# Nanobody variants against an EthD domain

The nanobody covers a patch of its target made of helix surfaces, neighbouring loops and a stretch of β-strand. That target is an EthD domain-containing protein from the Terrabacteria group.

Target sequence: MYKLTVLYPVPADPAAFDAHYSSVHVPLVHELPGLLRLEVAHVVATPDGSTPPYHLMAELYFADIESLQASMGGPQGQAAAADMSNFSSGATMLVCAVTP

Starting nanobody (VHH): QVQLVETGGGLVQPGGSLRLSCTASGFTQISFRMFWVRQAPGKGLEWLSEIWYSDGSTSYADSVKGRFTISRDNAKNTLYLQMNSLQPDDTAVYFCAKRALVHNPGGNSKIYWGQGTQVTVSS

The predicted pose of the binder on its target:
Amino acid sequence: MYKLTVLYPVPADPAAFDAHYSSVHVPLVHELPGLLRLEVAHVVATPDGSTPPYHLMAELYFADIESLQASMGGPQGQAAAADMSNFSSGATMLVCAVTP
Amino acid sequence: QVQLVETGGGLVQPGGSLRLSCTASGFTQISFRMFWVRQAPGKGLEWLSEIWYSDGSTSYADSVKGRFTISRDNAKNTLYLQMNSLQPDDTAVYFCAKRALVHNPGGNSKIYWGQGTQVTVSS
């Protein structure tokens, strides 16, 4: 199993970010072929009390690396990537192998 | 409460055919996708095919395109995988899965797995 981890930096307007993310971006993500599961979490704190560098984290699960790559490179993946500039200044994206 | 049950696995000779079935029960959601995924001995998961509930559109991994056909019977709440031209490399446990698309302000989705059915292709 593989996952794409997406970390969004703290935006200038968190309410606008959340409104666009939930109403526009999430439906685009659900159209991705091969997507097994979407997890979304808001970052609320760090253990040492310092200011978090991220606002929101998304995790997209795929059965294998081939289906992840085909989905991201296809038309649905391109549409989701293009929409990211509408609500975020940039994201850190990590492809991870999920250990059992 | 939610259950997916695969049937139709077994032993088949190279070049043979099998039809897998997956019956879903306990679901109240009406917006979902269903998948076939396999795991060969000592290997990771491989996504094979999916079907969208709303319009019946399908997609396939390149490794099975032209040999495997996904279909469904919504009245029976059953998903099918027709597998033709089977080869030893198709030997695996085959799972059906369901991703429920529900109204969720947080964006999360749930996935449900079947127990799997063994397919063995051997002379």

All structures and outcomes here come from computation, and none has been measured in an experiment. Each variant is compared with the parent, the best design up to that point. Changes are always to the binder, and numbering runs sequentially along each chain instead of following an antibody scheme.

## 1. What does L101->D/P105->G do?

The pair is predicted to improve binding greatly and becomes the parent. In CDR3, D101 rests against target H30 as the leucine does, and a carboxylate may suit the polar histidine better. P105 only grazes target S22, and G105 has no lasting contact. Binder R33 also loses its hydrogen bond to the backbone of target E31. This variant alone cannot divide the credit between the changes.

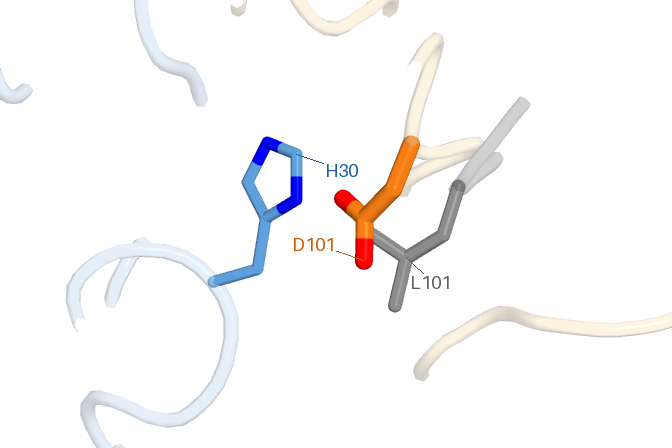
L101->D beside target H30, with the old side chain in gray, the new one in orange and the target residue in blue. Only one of the repeated predictions is pictured each time, with dashes for its possible hydrogen bonds; the discussion ignores those that don't recur across predictions.

## 2. How does R33->G fare?

It is predicted to impair binding severely and is dropped. In the parent, R33 of CDR1 forms a salt bridge with target E31 and a hydrogen bond to the backbone of target H30. Glycine has no side chain for either job, which may be why the model finds no reliable placement for the binder.

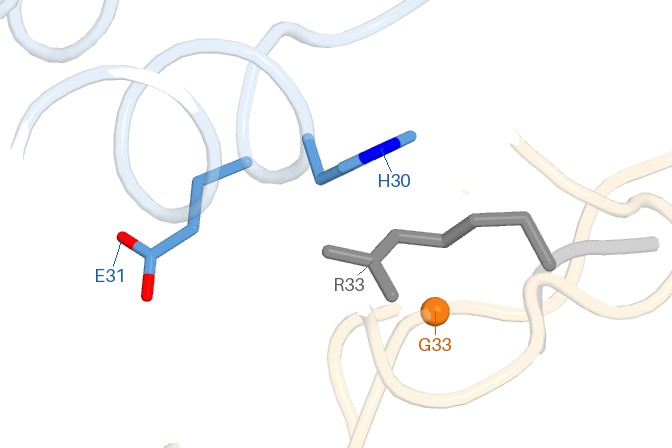
R33->G with target H30 and E31.

## 3. What follows from N108->G?

The variant is far less likely to bind, by the model, so the parent stays. The amide of N108, in CDR3, hydrogen-bonds to the backbone of V40 on the target strand. With glycine the complex becomes uncertain, suggesting that this bond helps fasten the loop.

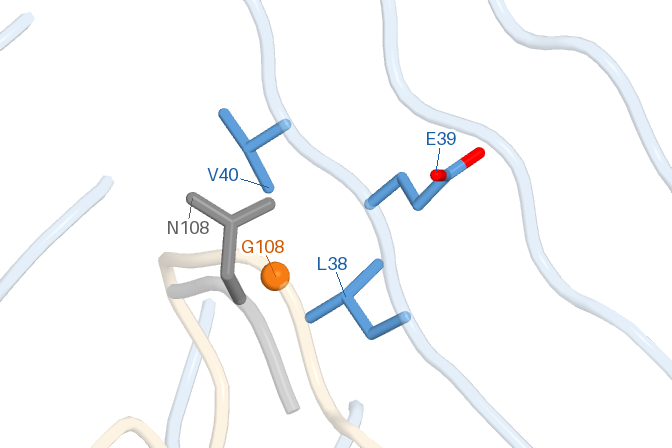
N108->G laid onto the parent's pose, with target L38, E39 and V40.

## 4. What is the effect of F35->Y?

The predicted effect is strongly negative, and F35 is retained. This CDR1 ring lies against target G34, L35 and L36. Tyrosine adds only a hydroxyl, yet no dependable pose emerges. The largely nonpolar contact may offer that group neither room nor a partner.

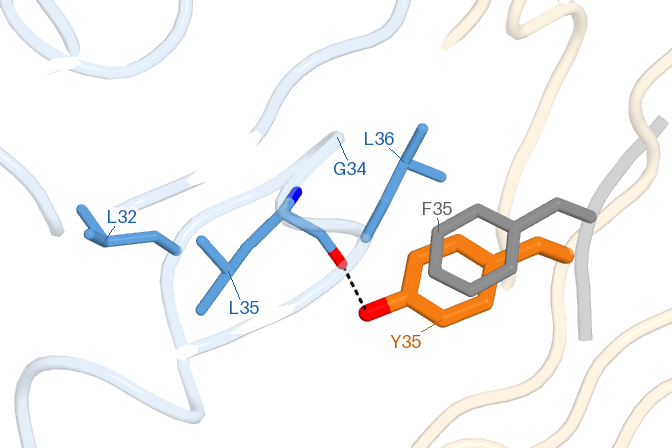
F35->Y with target L32, G34, L35 and L36.

## 5. How does S109->Q compare with the parent?

It is predicted to bind much more weakly and is set aside. S109 in CDR3 hydrogen-bonds to the backbone of target L38 through both its own backbone and its hydroxyl. Glutamine is probably too long for such close pairing, and the model cannot settle on a complex.

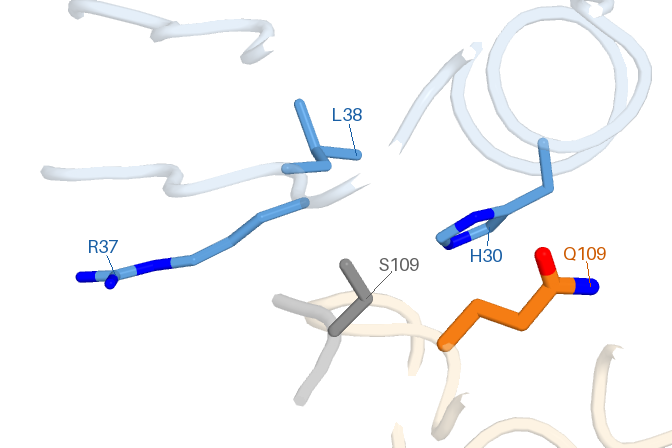
S109->Q with target H30, R37 and L38.

## 6. What happens with D101->L?

Restoring leucine is predicted to diminish binding sharply, so D101 stays. The parent's contact with target H30 gives way to an uncertain pose. Because G105 is still present, this shows that the glycine cannot deliver the first variant's gain without the aspartate.

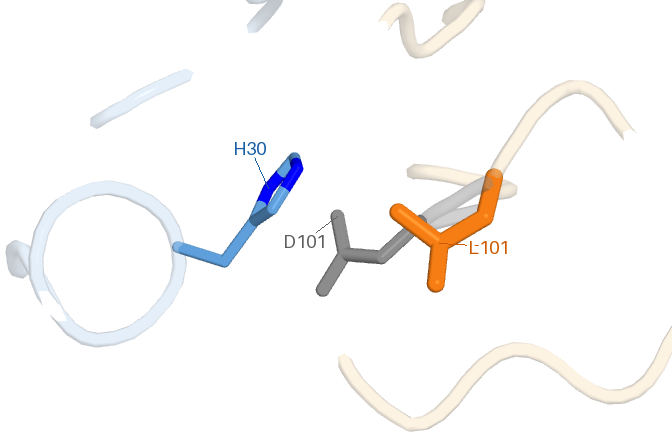
D101->L with target H30.

## 7. What does D101->F/G107->F do?

It is predicted to impair binding heavily, and neither change is kept. Both CDR3 positions meet target H30 in the parent, D101 by leaning on it and G107 through a hydrogen bond from its backbone. The added rings may crowd the histidine, but there is no trustworthy pose, and neither change can be singled out.

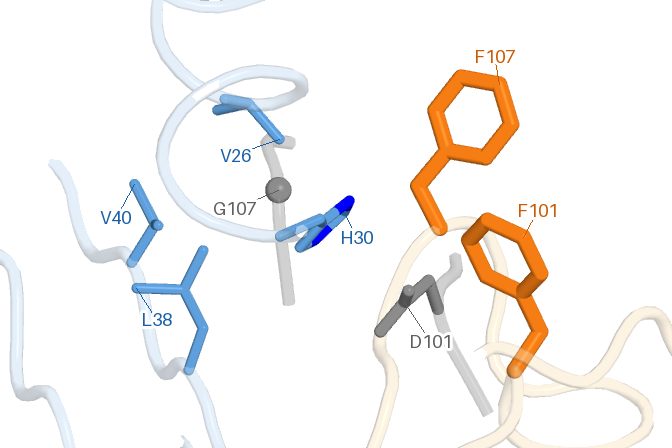
D101->F/G107->F laid onto the parent's pose, with target V26, H30, L38 and V40.

## 8. How does A100->V fare?

It is predicted to boost binding and is carried forward. Neither alanine nor valine at this CDR3 position touches the target consistently, so contacts do not explain the gain. The branched side chain might steady the loop.

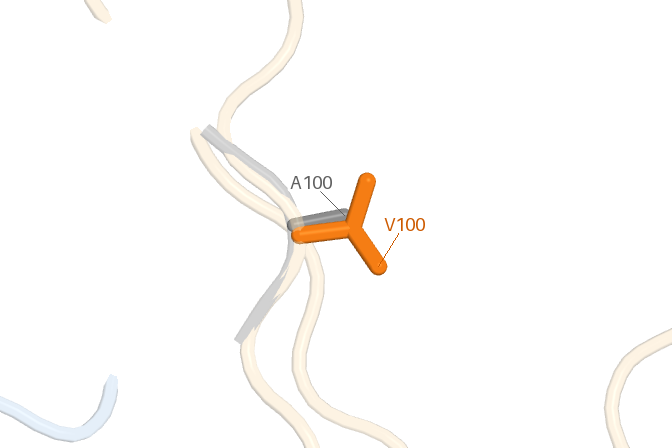
A close-up of A100->V.

## 9. What follows from N108->V?

The predicted effect is again strongly negative, and the parent keeps N108. Valine is near asparagine in size, but its side chain cannot hydrogen-bond to the backbone of target V40, and the binder's placement becomes doubtful. Together with the glycine result, this points to a need for the polar amide.

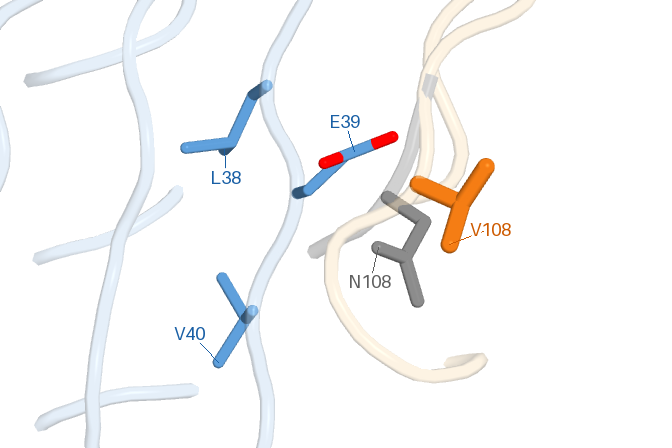
N108->V with target L38, E39 and V40.

## 10. What is the effect of R99->Y/N108->R?

By the model, this variant is much less likely to bind, and it is dropped. R99 in CDR3 hydrogen-bonds to the target backbone at H30 and L35 while lying along L35 and L36. Tyrosine probably cannot reproduce those bonds, and arginine at 108 may overshoot the backbone of target V40. No convincing complex forms, and either change could be responsible.

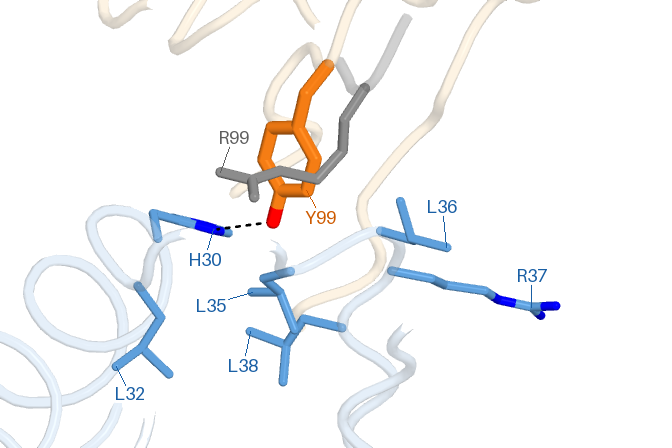
R99->Y with target H30, L32 and L35 through L38.

## 11. How does Y53->E compare with the parent?

It is predicted to bind more tightly and becomes the new parent. Position 53 in CDR2 has no persistent target contact before or after. Binder R33 stops packing against target E31 but keeps the salt bridge. These contacts leave the improvement unexplained.

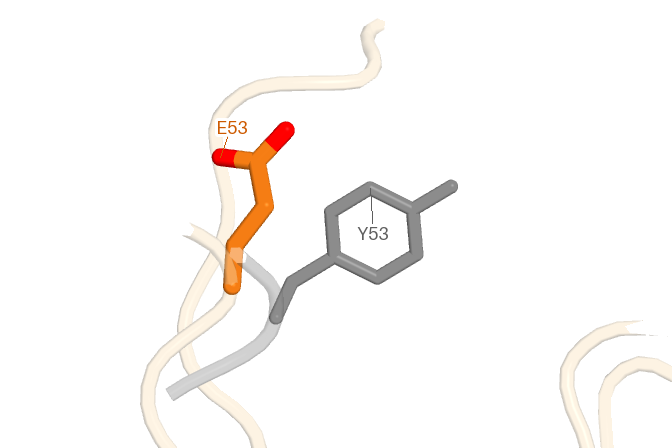
A close-up of Y53->E.

## 12. What happens with R33->H/R99->T?

The pair is predicted to diminish binding, so both arginines stay. H33 hydrogen-bonds to the backbone of target L35, and T99 to that of target L36. These bonds apparently cannot replace the salt bridge to target E31 and the arginines' hold on the backbone of target H30. Binder W52 also loses its bond to E31, and binder D101 its contact with H30.

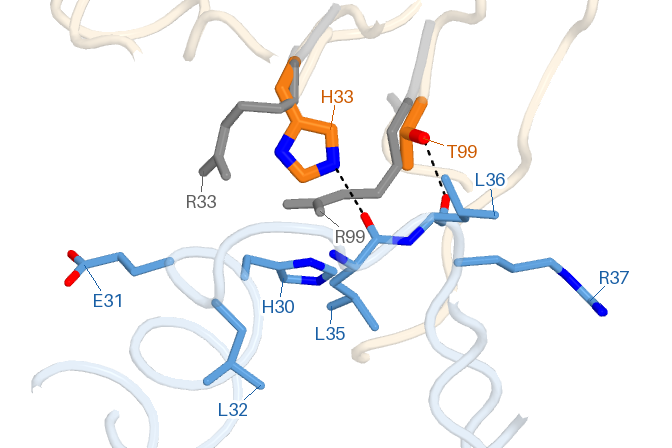
R33->H/R99->T with target H30, E31, L32, L35, L36 and R37.

## 13. What does W52->R/G107->F do?

It is predicted to impair binding greatly and is not kept. W52 in CDR2 hydrogen-bonds to target E31 and rests on target P33, whereas R52 forms a salt bridge with E31. F107 gives up glycine's backbone bond to target H30 and presses against target Y21, S22, V26 and V40. Binder D101 leaves H30, while binder R99 gains a bond to it. New hydrophobic contacts thus do not guarantee a better design.

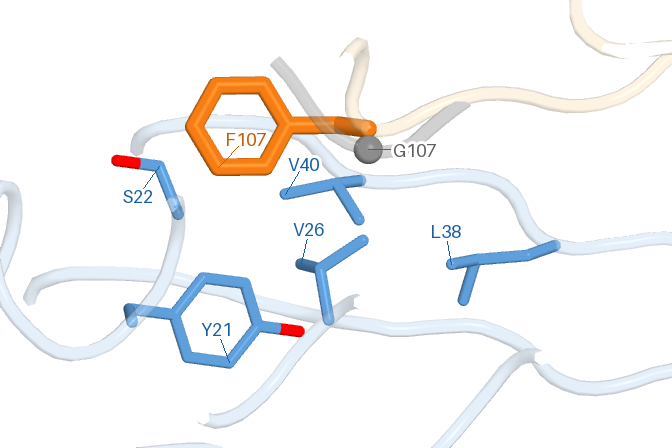
G107->F with target Y21, S22, V26, L38 and V40.

## 14. How does R99->L/G107->H fare?

It is predicted to bind far more weakly, leaving the parent in place. Leucine's side chain cannot make R99's hydrogen bonds to the target backbone at H30 and L35, and histidine adds bulk where G107 approaches target H30. Either could account for the lack of a credible pose.

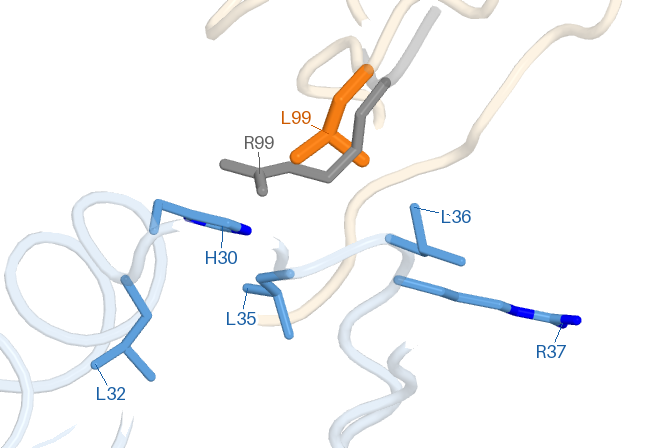
R99->L with target H30, L32, L35, L36 and R37.

## 15. What is the effect of W52->R alone?

Predicted binding is about the same, and the parent keeps W52. A salt bridge to target E31 seems a fair exchange for tryptophan's hydrogen bond there and its contact with target P33. Binder R33 gains a bond to the E31 backbone, while binder F35 loses touch with target G34. This neutral result implicates G107->F in the large loss of variant 13.

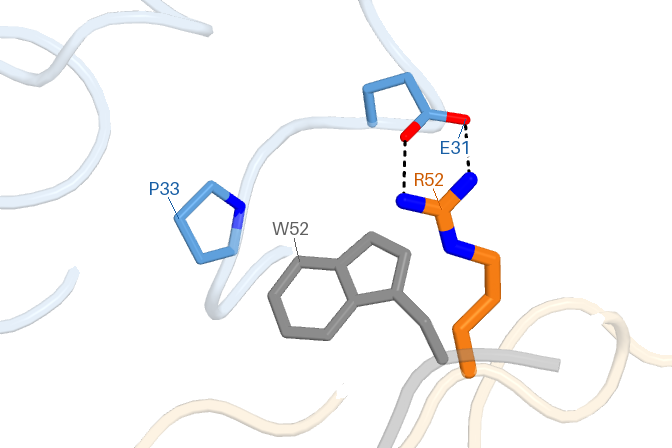
W52->R with target E31 and P33.

## 16. What follows from R33->K/R99->G?

The predicted effect is negative, and the pair is set aside. Lysine keeps the positive charge but bonds to the target backbone at L32 and L35 instead of engaging H30 and E31. G99 makes no stable contact. Binder F35 slips off target G34 and L35, and binder W52 loses its bond to target E31. The shares of the two changes cannot be separated.

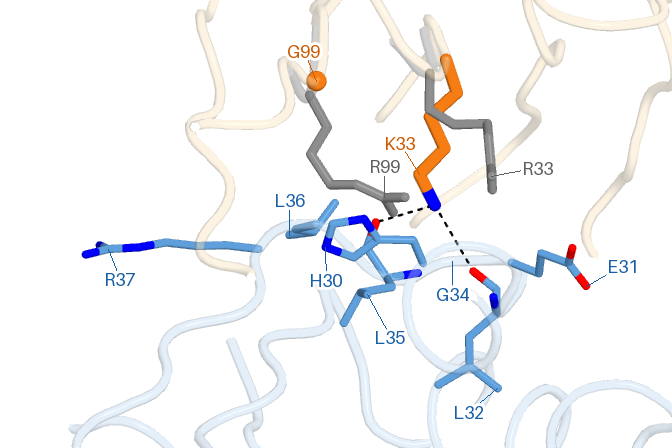
R33->K/R99->G with target H30 through L32 and G34 through R37.

## 17. How does R33->N compare with the parent?

It is less likely to bind, by the model, so R33 stays. Asparagine is neutral and probably too short to reach target H30 and E31, and it holds no regular contact. Binder W52 lets go of E31 and binder D101 of H30. New contacts to H30 from binder F32 and R99 apparently do not compensate.

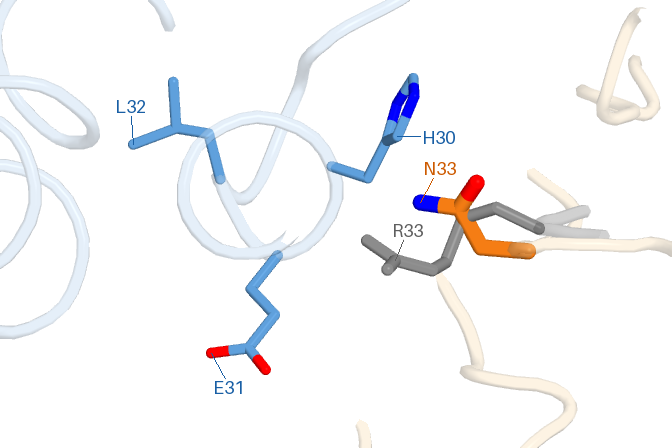
R33->N with target H30, E31 and L32.

## Which design comes out best?

Variant 11 is best overall. It carries Y53->E/A100->V/L101->D/P105->G and is predicted to bind much more tightly than the start, with a confidently modelled interface.

Final sequence: QVQLVETGGGLVQPGGSLRLSCTASGFTQISFRMFWVRQAPGKGLEWLSEIWESDGSTSYADSVKGRFTISRDNAKNTLYLQMNSLQPDDTAVYFCAKRVDVHNGGGNSKIYWGQGTQVTVSS

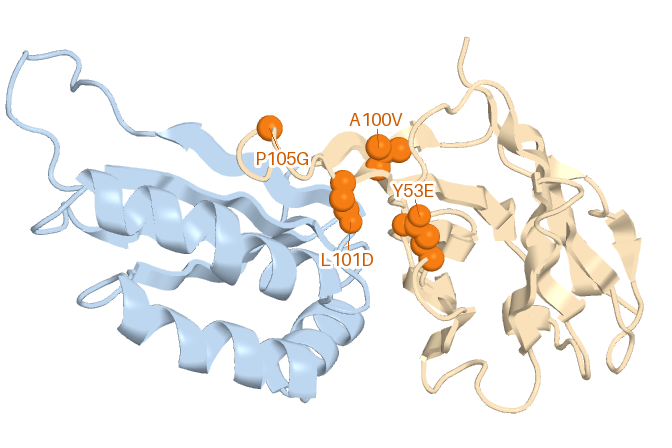
The whole final complex, with the target in pale blue, the binder in pale orange and the side chains that differ from the start as orange spheres.

## What does this target want from a binder?

The predictions favor long hydrogen-bond donors where the target's helix runs into a loop. Binder R33 and R99 both reach the backbone of target H30, with R33 also pairing with target E31 and R99 bonding to the backbone of target L35. Beside H30, the binder does best with aspartate at 101 and glycine at 107. Along the target strand, the compact polar side chains of binder N108 and S109 suit the backbone of V40 and L38.

Binder F35, I111 and W113 give target L36 a nonpolar cover, while binder L45, W47 and E50 extend the interface, though of these only F35 is varied here. Position 52 accepts tryptophan or arginine, each engaging target E31. Binder V100 and E53 are favored despite lacking steady contacts.

The predictions argue against shortening R33 or R99, adding a hydroxyl to F35, returning leucine to 101, putting bulk at 107 or 109, or removing the amide at 108.